Heavy-chain mutations in an antibody Fv designed against an Imm10 family immunity protein

The target is an Imm10 family immunity protein from Enterobacterales: MSDMESVVRFSANFINCYTEDDVPVIGIGDDPNEPEHYIIISQFIDIDESIDESIGFQGHFFDAEVSNAISKLELNKNQLLINIKSDKMEKIKAHKIHIKIDVSKEKFQLLIEYIQNIFSQSTVVIEITNT

The starting Fv, numbered sequentially along each chain, is: VH: QVQLVESGGGVVQPGRSLRLSCAASGFFFQIYNMHWVRQTPDRGLEWVAIIRYEENEQFYADSVKGRFTISRDNYKNTLYLQMNSLRAEDTAVYFCARSILSRSPRVLIKYWGQGTLVTVSS VL: DIQMTQSPSTLSASVGDRVTITCRASQSISNYLAWYQQKPGKAPKLLIYKASTLQTGVPSRFSGSGSGTEFTLTISGLQPDDFVTYYCLQYDSLPTFGQGTKVEIK

This is the structural model for those sequences.
Amino acid sequence: MSDMESVVRFSANFINCYTEDDVPVIGIGDDPNEPEHYIIISQFIDIDESIDESIGFQGHFFDAEVSNAISKLELNKNQLLINIKSDKMEKIKAHKIHIKIDVSKEKFQLLIEYIQNIFSQSTVVIEITNT
Amino acid sequence: QVQLVESGGGVVQPGRSLRLSCAASGFFFQIYNMHWVRQTPDRGLEWVAIIRYEENEQFYADSVKGRFTISRDNYKNTLYLQMNSLRAEDTAVYFCARSILSRSPRVLIKYWGQGTLVTVSS
Amino acid sequence: DIQMTQSPSTLSASVGDRVTITCRASQSISNYLAWYQQKPGKAPKLLIYKASTLQTGVPSRFSGSGSGTEFTLTISGLQPDDFVTYYCLQYDSLPTFGQGTKVEIK
């Protein structure tokens, strides 16, 4: 079985970033109330694990949260590209996620802040441009 | 912010069924464990059931096991409790409740709805 | 199956008093104990978790202590709004509540 064709693509007009009980959360999707397509990234700081293992990933296209799933994240004002680690591709059912983003400048800046906060001490390659 | 609004309570005869709903808003419903908790004046608070966000695992108090079913619809942000074979002792206010965001199997209940009254009587 | 025994069932006190409420677990629950306050006709409100950690926004007159099988909630300097019902909850396994303690004005 080859994963080279396993790209999840959707458009997002909703970004919500919040921190609850010291857990930062990024939610990105196509509807603020009843999203059909979405991803969620969370960092569970209250566990005694490496930073990479503390980062959880969920999406509409797979059943359960997967830790330490992301190898690379590229963000610009028009899109978010996420590369999945090879050993996590089977659980996530994708090797890349490509999200077209259409949100306010304020929501985009908040997303940058949260990505930098969650991933700053991780091994994930982060590329943010056109800020 | 976090809002949980229960509905579907009412008066039913013993042996009948009732379905409770809980509409959730103000948070990403998909990533939280959800509970039902009930209360009577003489027995106080009693935990009823949990449905975990991860793998949708369900666990029940012994008093309701086999009769009640907890479920969720992550698209509609709604928690359900299907109550079958109702008994007089099931008469209570039923609260929808949400855990903290945690990977721990030891999940703390933090937020509660206003409750909906279920009365089981002839 | 972990049973929680909460005492007293009813407690009479005056504004300004210091009161304690006790919960005892049938087996060790480490520090996985929470305390809730409930006003009449309202949902419970989380006060304390992990036996002694105060929830954000809860007044400092509330404090908790204990580990293993014996736990206490202390209210120092009772205020008029504190004359309500309190419950403990263990969450080391599937949750179980204590029977509740009603704090009444003397």

All structures and effects described here are computed, and none is measured.

The first mutant has phenylalanine in place of heavy Asn56, a CDR-H2 residue without stable contacts, and threonine in place of heavy Ile100, which lies against target Asp21 from CDR-H3. It is predicted to enhance affinity and becomes the parent sequence, the basis for further mutation and comparison. Thr100 keeps that contact, while heavy Leu101 and Ser102 gain hydrogen bonds to target Asp21 and Asp46, respectively. A small polar residue may suit this acidic surface, but the mutations share the credit.

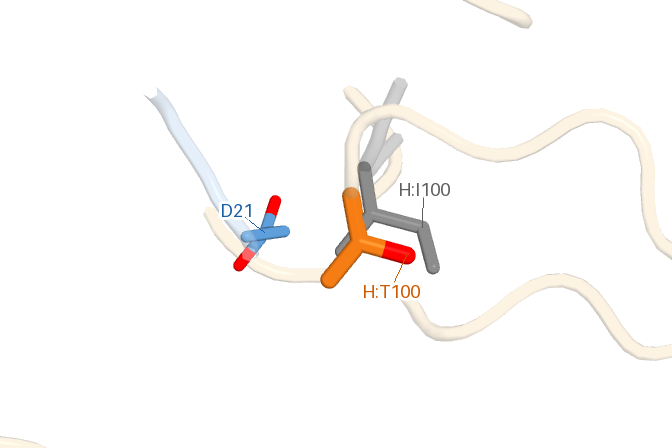
Threonine in place of heavy Ile100 beside target Asp21, with old side chains gray, new ones orange and target residues blue. Each close-up shows one of several predicted models, with close polar atoms joined by dashes; only those that persist from model to model count as bonds in the text.

Next comes tyrosine in place of heavy Gln30, which rests on target Tyr38 and Ile40 from CDR-H1. Predicted binding moves sharply downward, and the mutation is dropped. The ring keeps those contacts and reaches target Pro35, but heavy Leu101 loses its backbone hydrogen bond to target Asp21. The extra bulk may unsettle the fit.

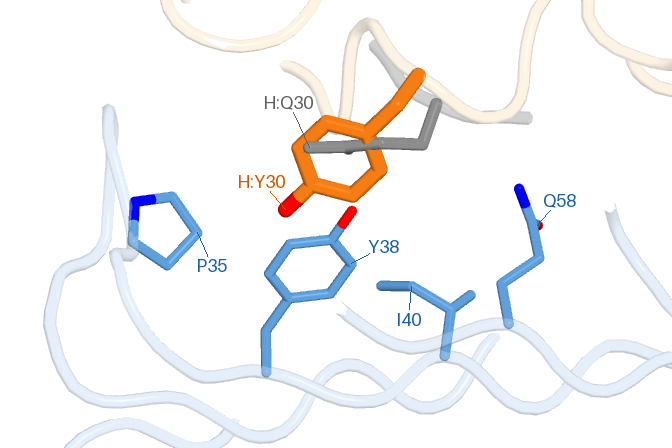
Tyrosine in place of heavy Gln30, with target Pro35, Tyr38, Ile40 and Gln58.

Heavy Tyr53, in CDR-H2, lies against target Phe44 and Glu65 and hydrogen-bonds to the latter. With phenylalanine in its place, the mutant should bind more tightly, according to the model, and it becomes the parent sequence. The ring keeps its packing, and heavy Phe56 now meets target Ala64. The hydroxyl's bond perhaps fails to repay the cost of shedding water.

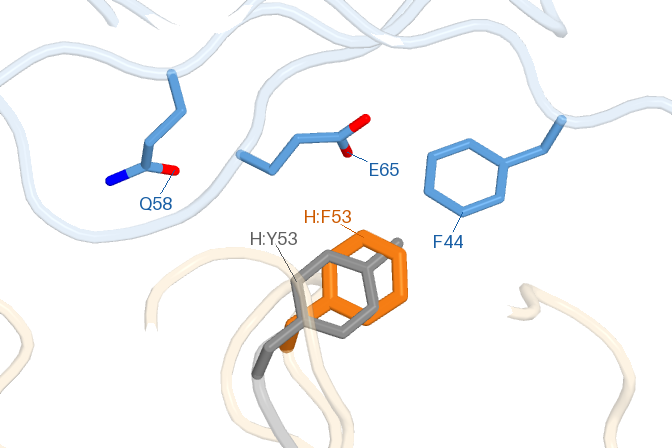
Phenylalanine in place of heavy Tyr53, with target Phe44, Gln58 and Glu65.

Another mutant has tyrosine in place of heavy Phe28, arginine in place of heavy Gln30 and isoleucine in place of heavy Arg103. Phe28, in CDR-H1, covers target Tyr18, Val25, Gly27 and Ile40; Gln30 meets target Tyr38, Ile40 and Gln58; and Arg103, in CDR-H3, forms salt bridges with target Glu49 and Glu65. The predicted grip loosens greatly, and no reliable binding arrangement emerges. Losing those salt bridges is a plausible cause, though it is not isolated.

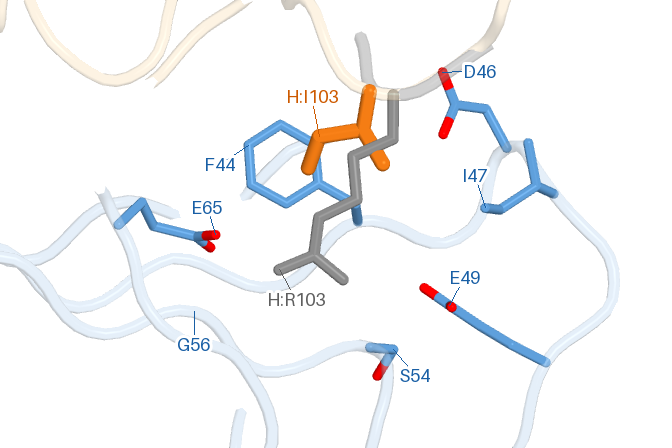
Isoleucine in place of heavy Arg103, overlaid on the parent's pose, with target Phe44, Asp46, Ile47, Glu49 and Glu65.

Valine in place of heavy Gln30, which hydrogen-bonds to target Tyr38, is paired with serine in place of heavy Glu54, a CDR-H2 residue grazing target Glu65. The computed effect is a reduction in binding, so the parent sequence stands. Val30 still touches target Tyr38 and Gln58 but gives up the Tyr38 bond and Ile40, while Ser54 remains peripheral. Either mutation could be responsible.

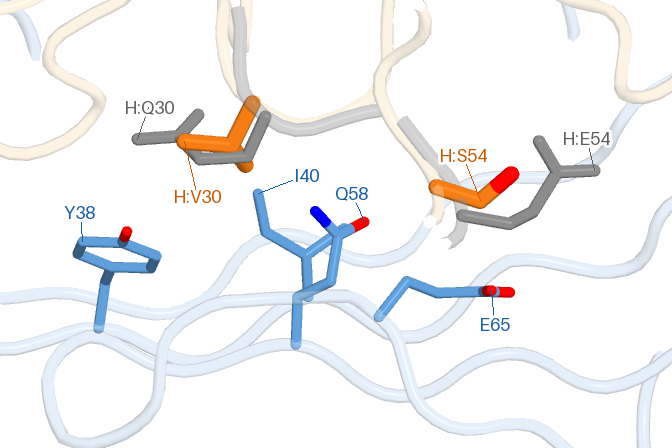
Valine in place of heavy Gln30 and serine in place of heavy Glu54, with target Tyr38, Ile40, Gln58 and Glu65.

The next mutant has tyrosine in place of heavy Phe53, glycine in place of heavy Phe56 and isoleucine in place of heavy Thr100. The old residues touch target Phe44 and Glu65, Ala64, and Asp21, respectively. According to the prediction, it binds far worse than the parent sequence. Tyr53 only brushes target Glu65, Gly56 holds nothing, and heavy Leu101 loses its bond to target Asp21. Undoing the earlier gains probably explains the decline.

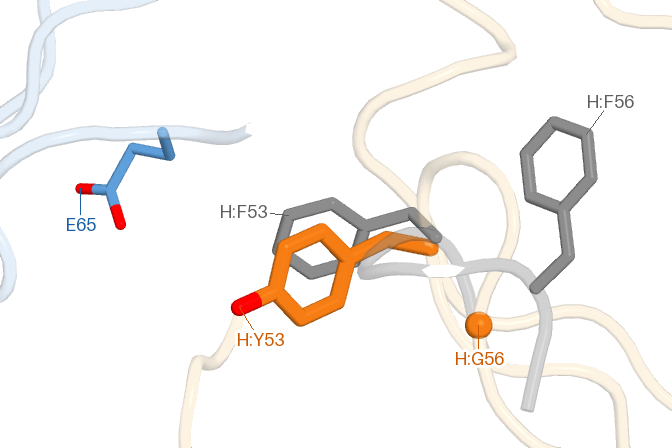
Tyrosine in place of heavy Phe53 and glycine in place of heavy Phe56 near target Glu65, with the parent overlaid on the mutant's pose.

Besides its salt bridges, heavy Arg103 rests on target Phe44 and Ile47 and bonds to the backbone of target Glu53. Tyrosine in its place is predicted to lower affinity greatly. The ring preserves the packing and hydrogen-bonds to target Glu65, but no longer engages target Glu49 or Glu53. Packing alone seems insufficient here, and the link to Glu49 may matter particularly.

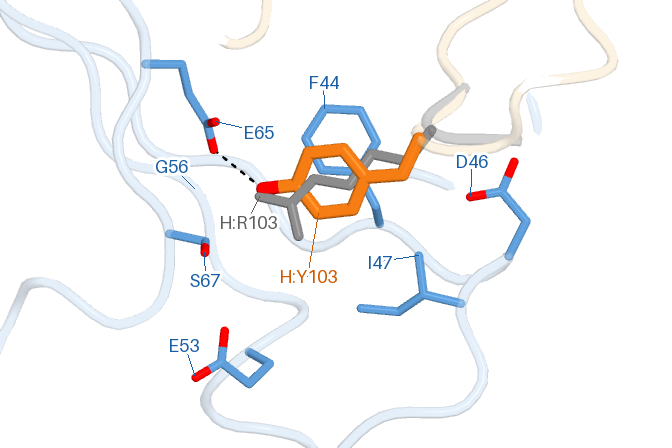
Tyrosine in place of heavy Arg103, with target Phe44, Asp46, Ile47, Glu53 and Glu65.

A triple mutant has leucine in place of heavy Phe53, glutamine in place of heavy Glu55 and aspartate in place of heavy Leu101. Phe53 and Leu101 flank target Phe44, Leu101 also touches target Val23, and Glu55, in CDR-H2, pairs with target Lys91. Predicted binding falls steeply, and the complex cannot be modelled with confidence. A carboxylate on a hydrophobic patch beside target Asp21 is the likeliest liability, although the other mutations may contribute.

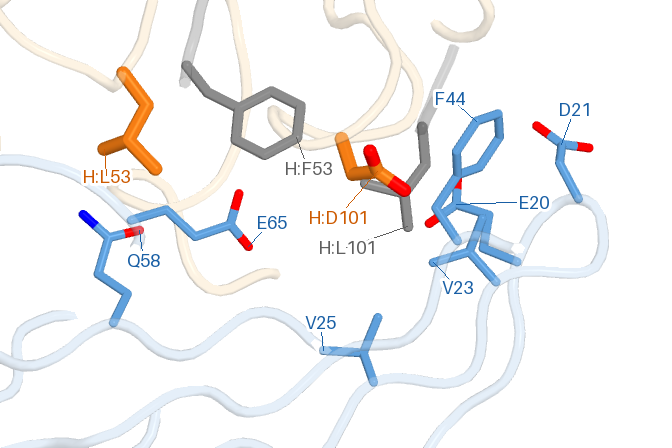
Aspartate in place of heavy Leu101 and leucine in place of heavy Phe53, with target Asp21, Val23, Phe44 and Glu65.

Tyrosine in place of heavy Phe28 and valine in place of heavy Gln30, both facing the target strands around Ile40, now accompany asparagine in place of heavy Glu55, the partner of target Lys91. This mutant is expected to bind more tightly and becomes the parent sequence. Tyr28 keeps the ring's packing and adds a hydrogen bond to target Asn16, Val30 rests on target Tyr38 and Gln58, and Asn55 has no lasting contact. The new bond may help, as may shedding negative charge near an acidic target, but neither is tested alone.

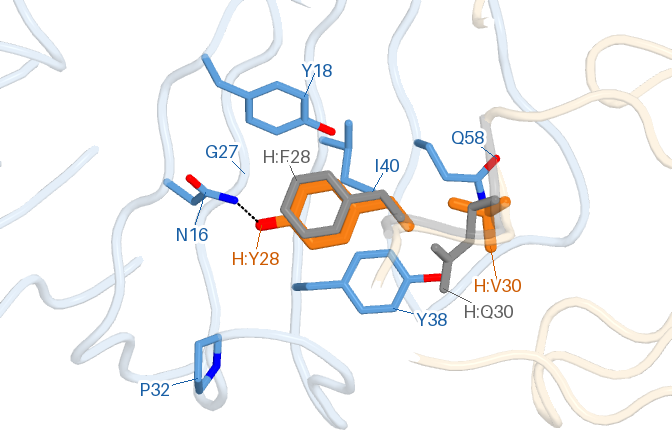
Tyrosine in place of heavy Phe28 and valine in place of heavy Gln30, with target Asn16, Tyr18, Tyr38, Ile40 and Gln58.

Those contacts, and the ring beside target Phe44, are altered by isoleucine in place of heavy Tyr28, lysine in place of heavy Val30 and proline in place of heavy Phe53. The modelled grip becomes much looser, and the antibody shifts. Ile28 moves to target Pro35 and Tyr38, Lys30 bonds to the backbone of target Phe62, and Pro53 disengages. Removing the aromatic anchors probably lets the interface slide.

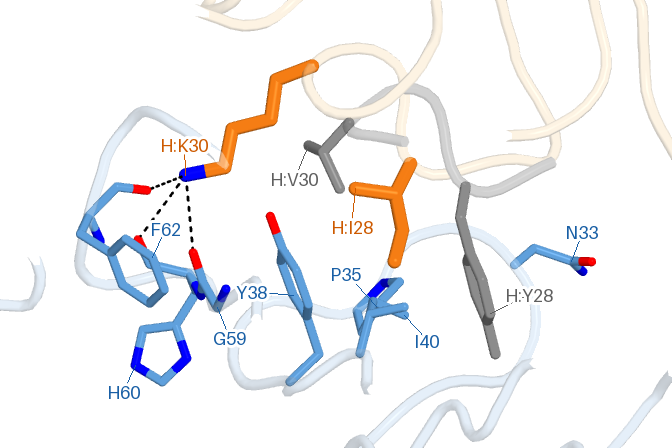
Isoleucine in place of heavy Tyr28 and lysine in place of heavy Val30, with target Pro35, Tyr38, Ile40 and Phe62.

Leucine in place of heavy Tyr28, the partner of target Asn16, is combined with lysine in place of heavy Thr100, beside target Asp21. The computed effect is a large reduction in binding. Lys100 forms a salt bridge with that aspartate, but Leu28 loses target Asn16, Val25 and Gly27. The new charge pair apparently cannot replace the ring's broad coverage, and lysine's length may carry its own cost.

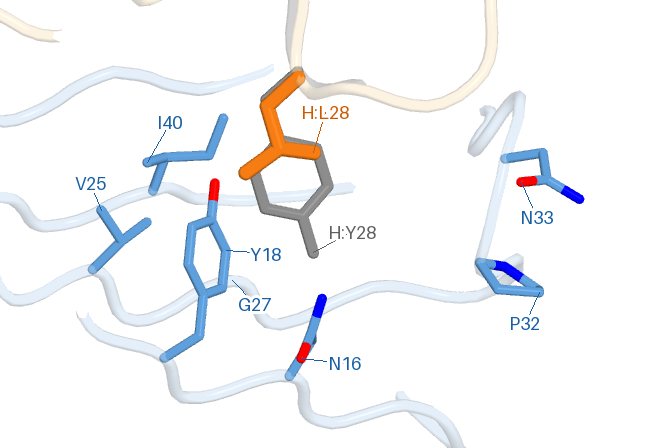
Leucine in place of heavy Tyr28, with target Asn16, Tyr18, Val25, Gly27 and Ile40.

Another mutant has phenylalanine in place of heavy Tyr28, proline in place of heavy Leu101 and lysine in place of heavy Ser104. Tyr28 and Leu101 bond to target Asn16 and Asp21, respectively, while Ser104, in CDR-H3, skims target Asp46 and Ile47. The prediction has it binding much worse than the parent sequence. Phe28 packs broadly without its hydrogen bond, and Lys104 pairs with target Asp46. Pro101, which lacks a backbone NH, loses the Asp21 bond and target Phe44, making it a likely contributor.

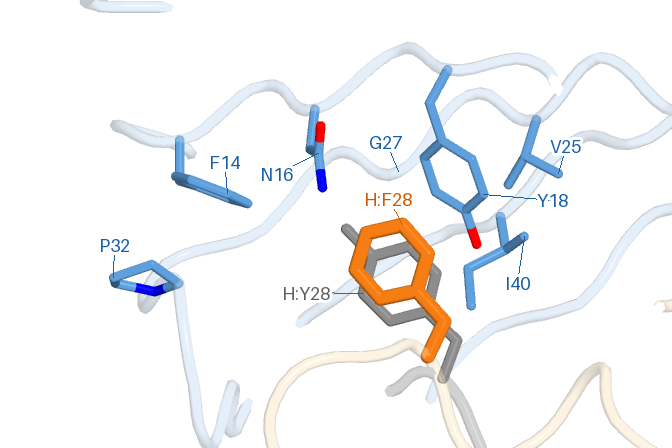
Phenylalanine in place of heavy Tyr28, with target Phe14, Asn16, Tyr18, Val25 and Ile40.

Heavy Phe27, in CDR-H1, has no persistent contact with the target. Aspartate in its place is predicted to lower affinity and is not kept. The new carboxylate lies near target Glu20, suggesting repulsion, though the lost ring may also have supported the loop.

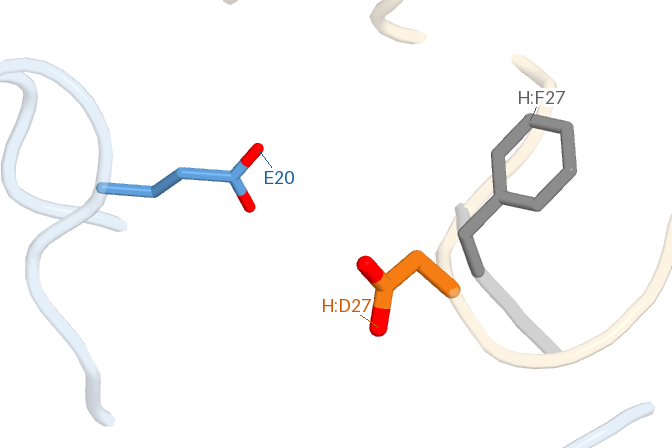
Aspartate in place of heavy Phe27, near target Glu20.

Tyrosine in place of heavy Thr100, beside target Asp21, is joined by methionine in place of heavy Arg103, the partner of target Glu49 and Glu65. Predicted binding turns strongly downward. The antibody repositions, both new residues settle on target Phe44, and heavy Tyr28 leaves target Val25, Gly27 and Ile40. Methionine cannot supply the polar contacts that probably hold CDR-H3 in register, although tyrosine's bulk may share the blame.

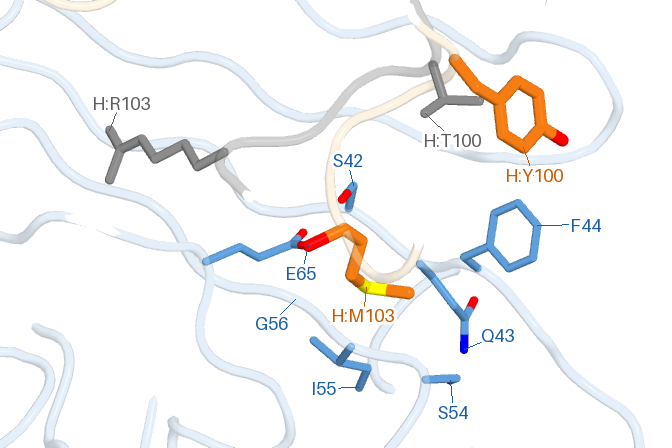
Methionine in place of heavy Arg103 and tyrosine in place of heavy Thr100 near target Phe44 and Glu65, with the parent overlaid on the mutant's pose.

Histidine in place of heavy Arg103 changes the same link to the target's glutamates. By computation, this mutant should bind about as well as the parent sequence, which is retained. His103 rests on target Phe44 and Ile47 and hydrogen-bonds to target Glu49 and Glu65. Since tyrosine reaches only Glu65, engaging both may matter more than a full positive charge.

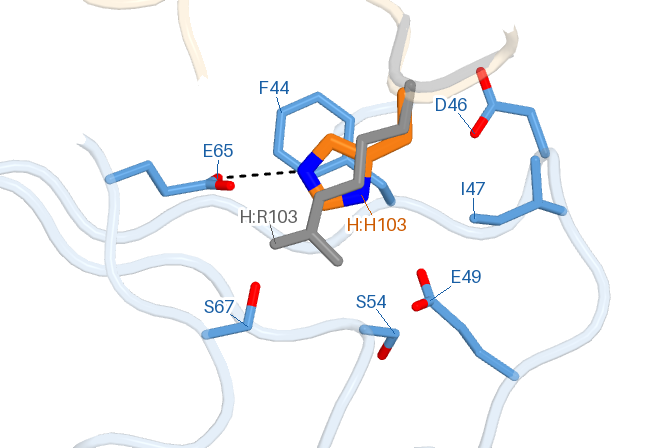
Histidine in place of heavy Arg103, with target Phe44, Asp46, Ile47, Glu49 and Glu65.

A further mutant has tyrosine in place of heavy Phe56, tyrosine in place of heavy Thr100 and leucine in place of heavy Ser104, residues lying by target Ala64, Asp21 and Asp46, respectively. The predicted grip loosens markedly. Tyr56 gains a hydrogen bond to the backbone of target Asp63, but heavy Asn74 loses its own, and heavy Arg103 parts from target Glu49. Bulky Tyr100 and Leu104, each against a target aspartate, may displace CDR-H3.

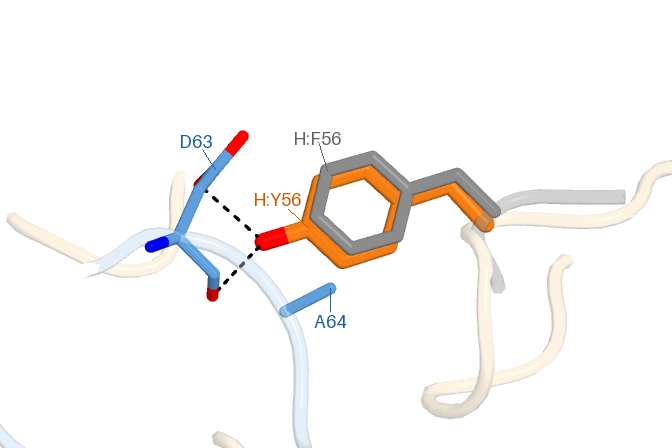
Tyrosine in place of heavy Phe56, with target Asp63 and Ala64.

The best design overall carries heavy Tyr28, Val30, Phe53, Asn55, Phe56 and Thr100, with the light chain unchanged. Its interface is modelled with confidence, and it is predicted to bind far better than the starting Fv.

Its sequence is: VH: QVQLVESGGGVVQPGRSLRLSCAASGFYFVIYNMHWVRQTPDRGLEWVAIIRFENFEQFYADSVKGRFTISRDNYKNTLYLQMNSLRAEDTAVYFCARSTLSRSPRVLIKYWGQGTLVTVSS VL: DIQMTQSPSTLSASVGDRVTITCRASQSISNYLAWYQQKPGKAPKLLIYKASTLQTGVPSRFSGSGSGTEFTLTISGLQPDDFVTYYCLQYDSLPTFGQGTKVEIK

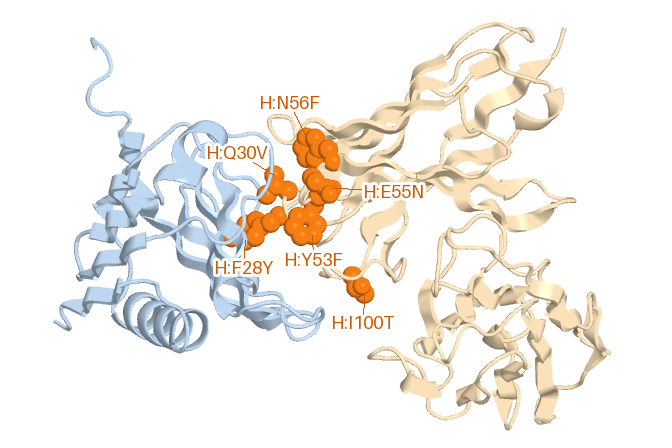
The final complex, with the target pale blue, the antibody pale orange and side chains differing from the start as orange spheres.

The predictions favor a heavy chain that covers the target's hydrophobic patches and offers hydrogen-bond donors to the surrounding acids. Heavy position 28 suits an aromatic ring across target Tyr18, Val25, Gly27 and Ile40, with tyrosine also reaching Asn16. Heavy Phe53 and Leu101 enclose target Phe44, and phenylalanine is preferred to tyrosine at 53. Heavy position 103 calls for arginine or histidine, engaging target Glu49 and Glu65. Heavy Tyr32, Arg98 and Lys110, never mutated, meet target Glu20 and Asp21. Compact residues appear to suit heavy positions 30 and 100, although valine and threonine are favored only in combinations.

The predictions argue against tyrosine at heavy 30 or 103 and aspartate at heavy 27. With less certainty, because other mutations accompany them, they also disfavor aliphatic residues at heavy 28 or 103, large residues at 100 or 104, and aspartate or proline at 101.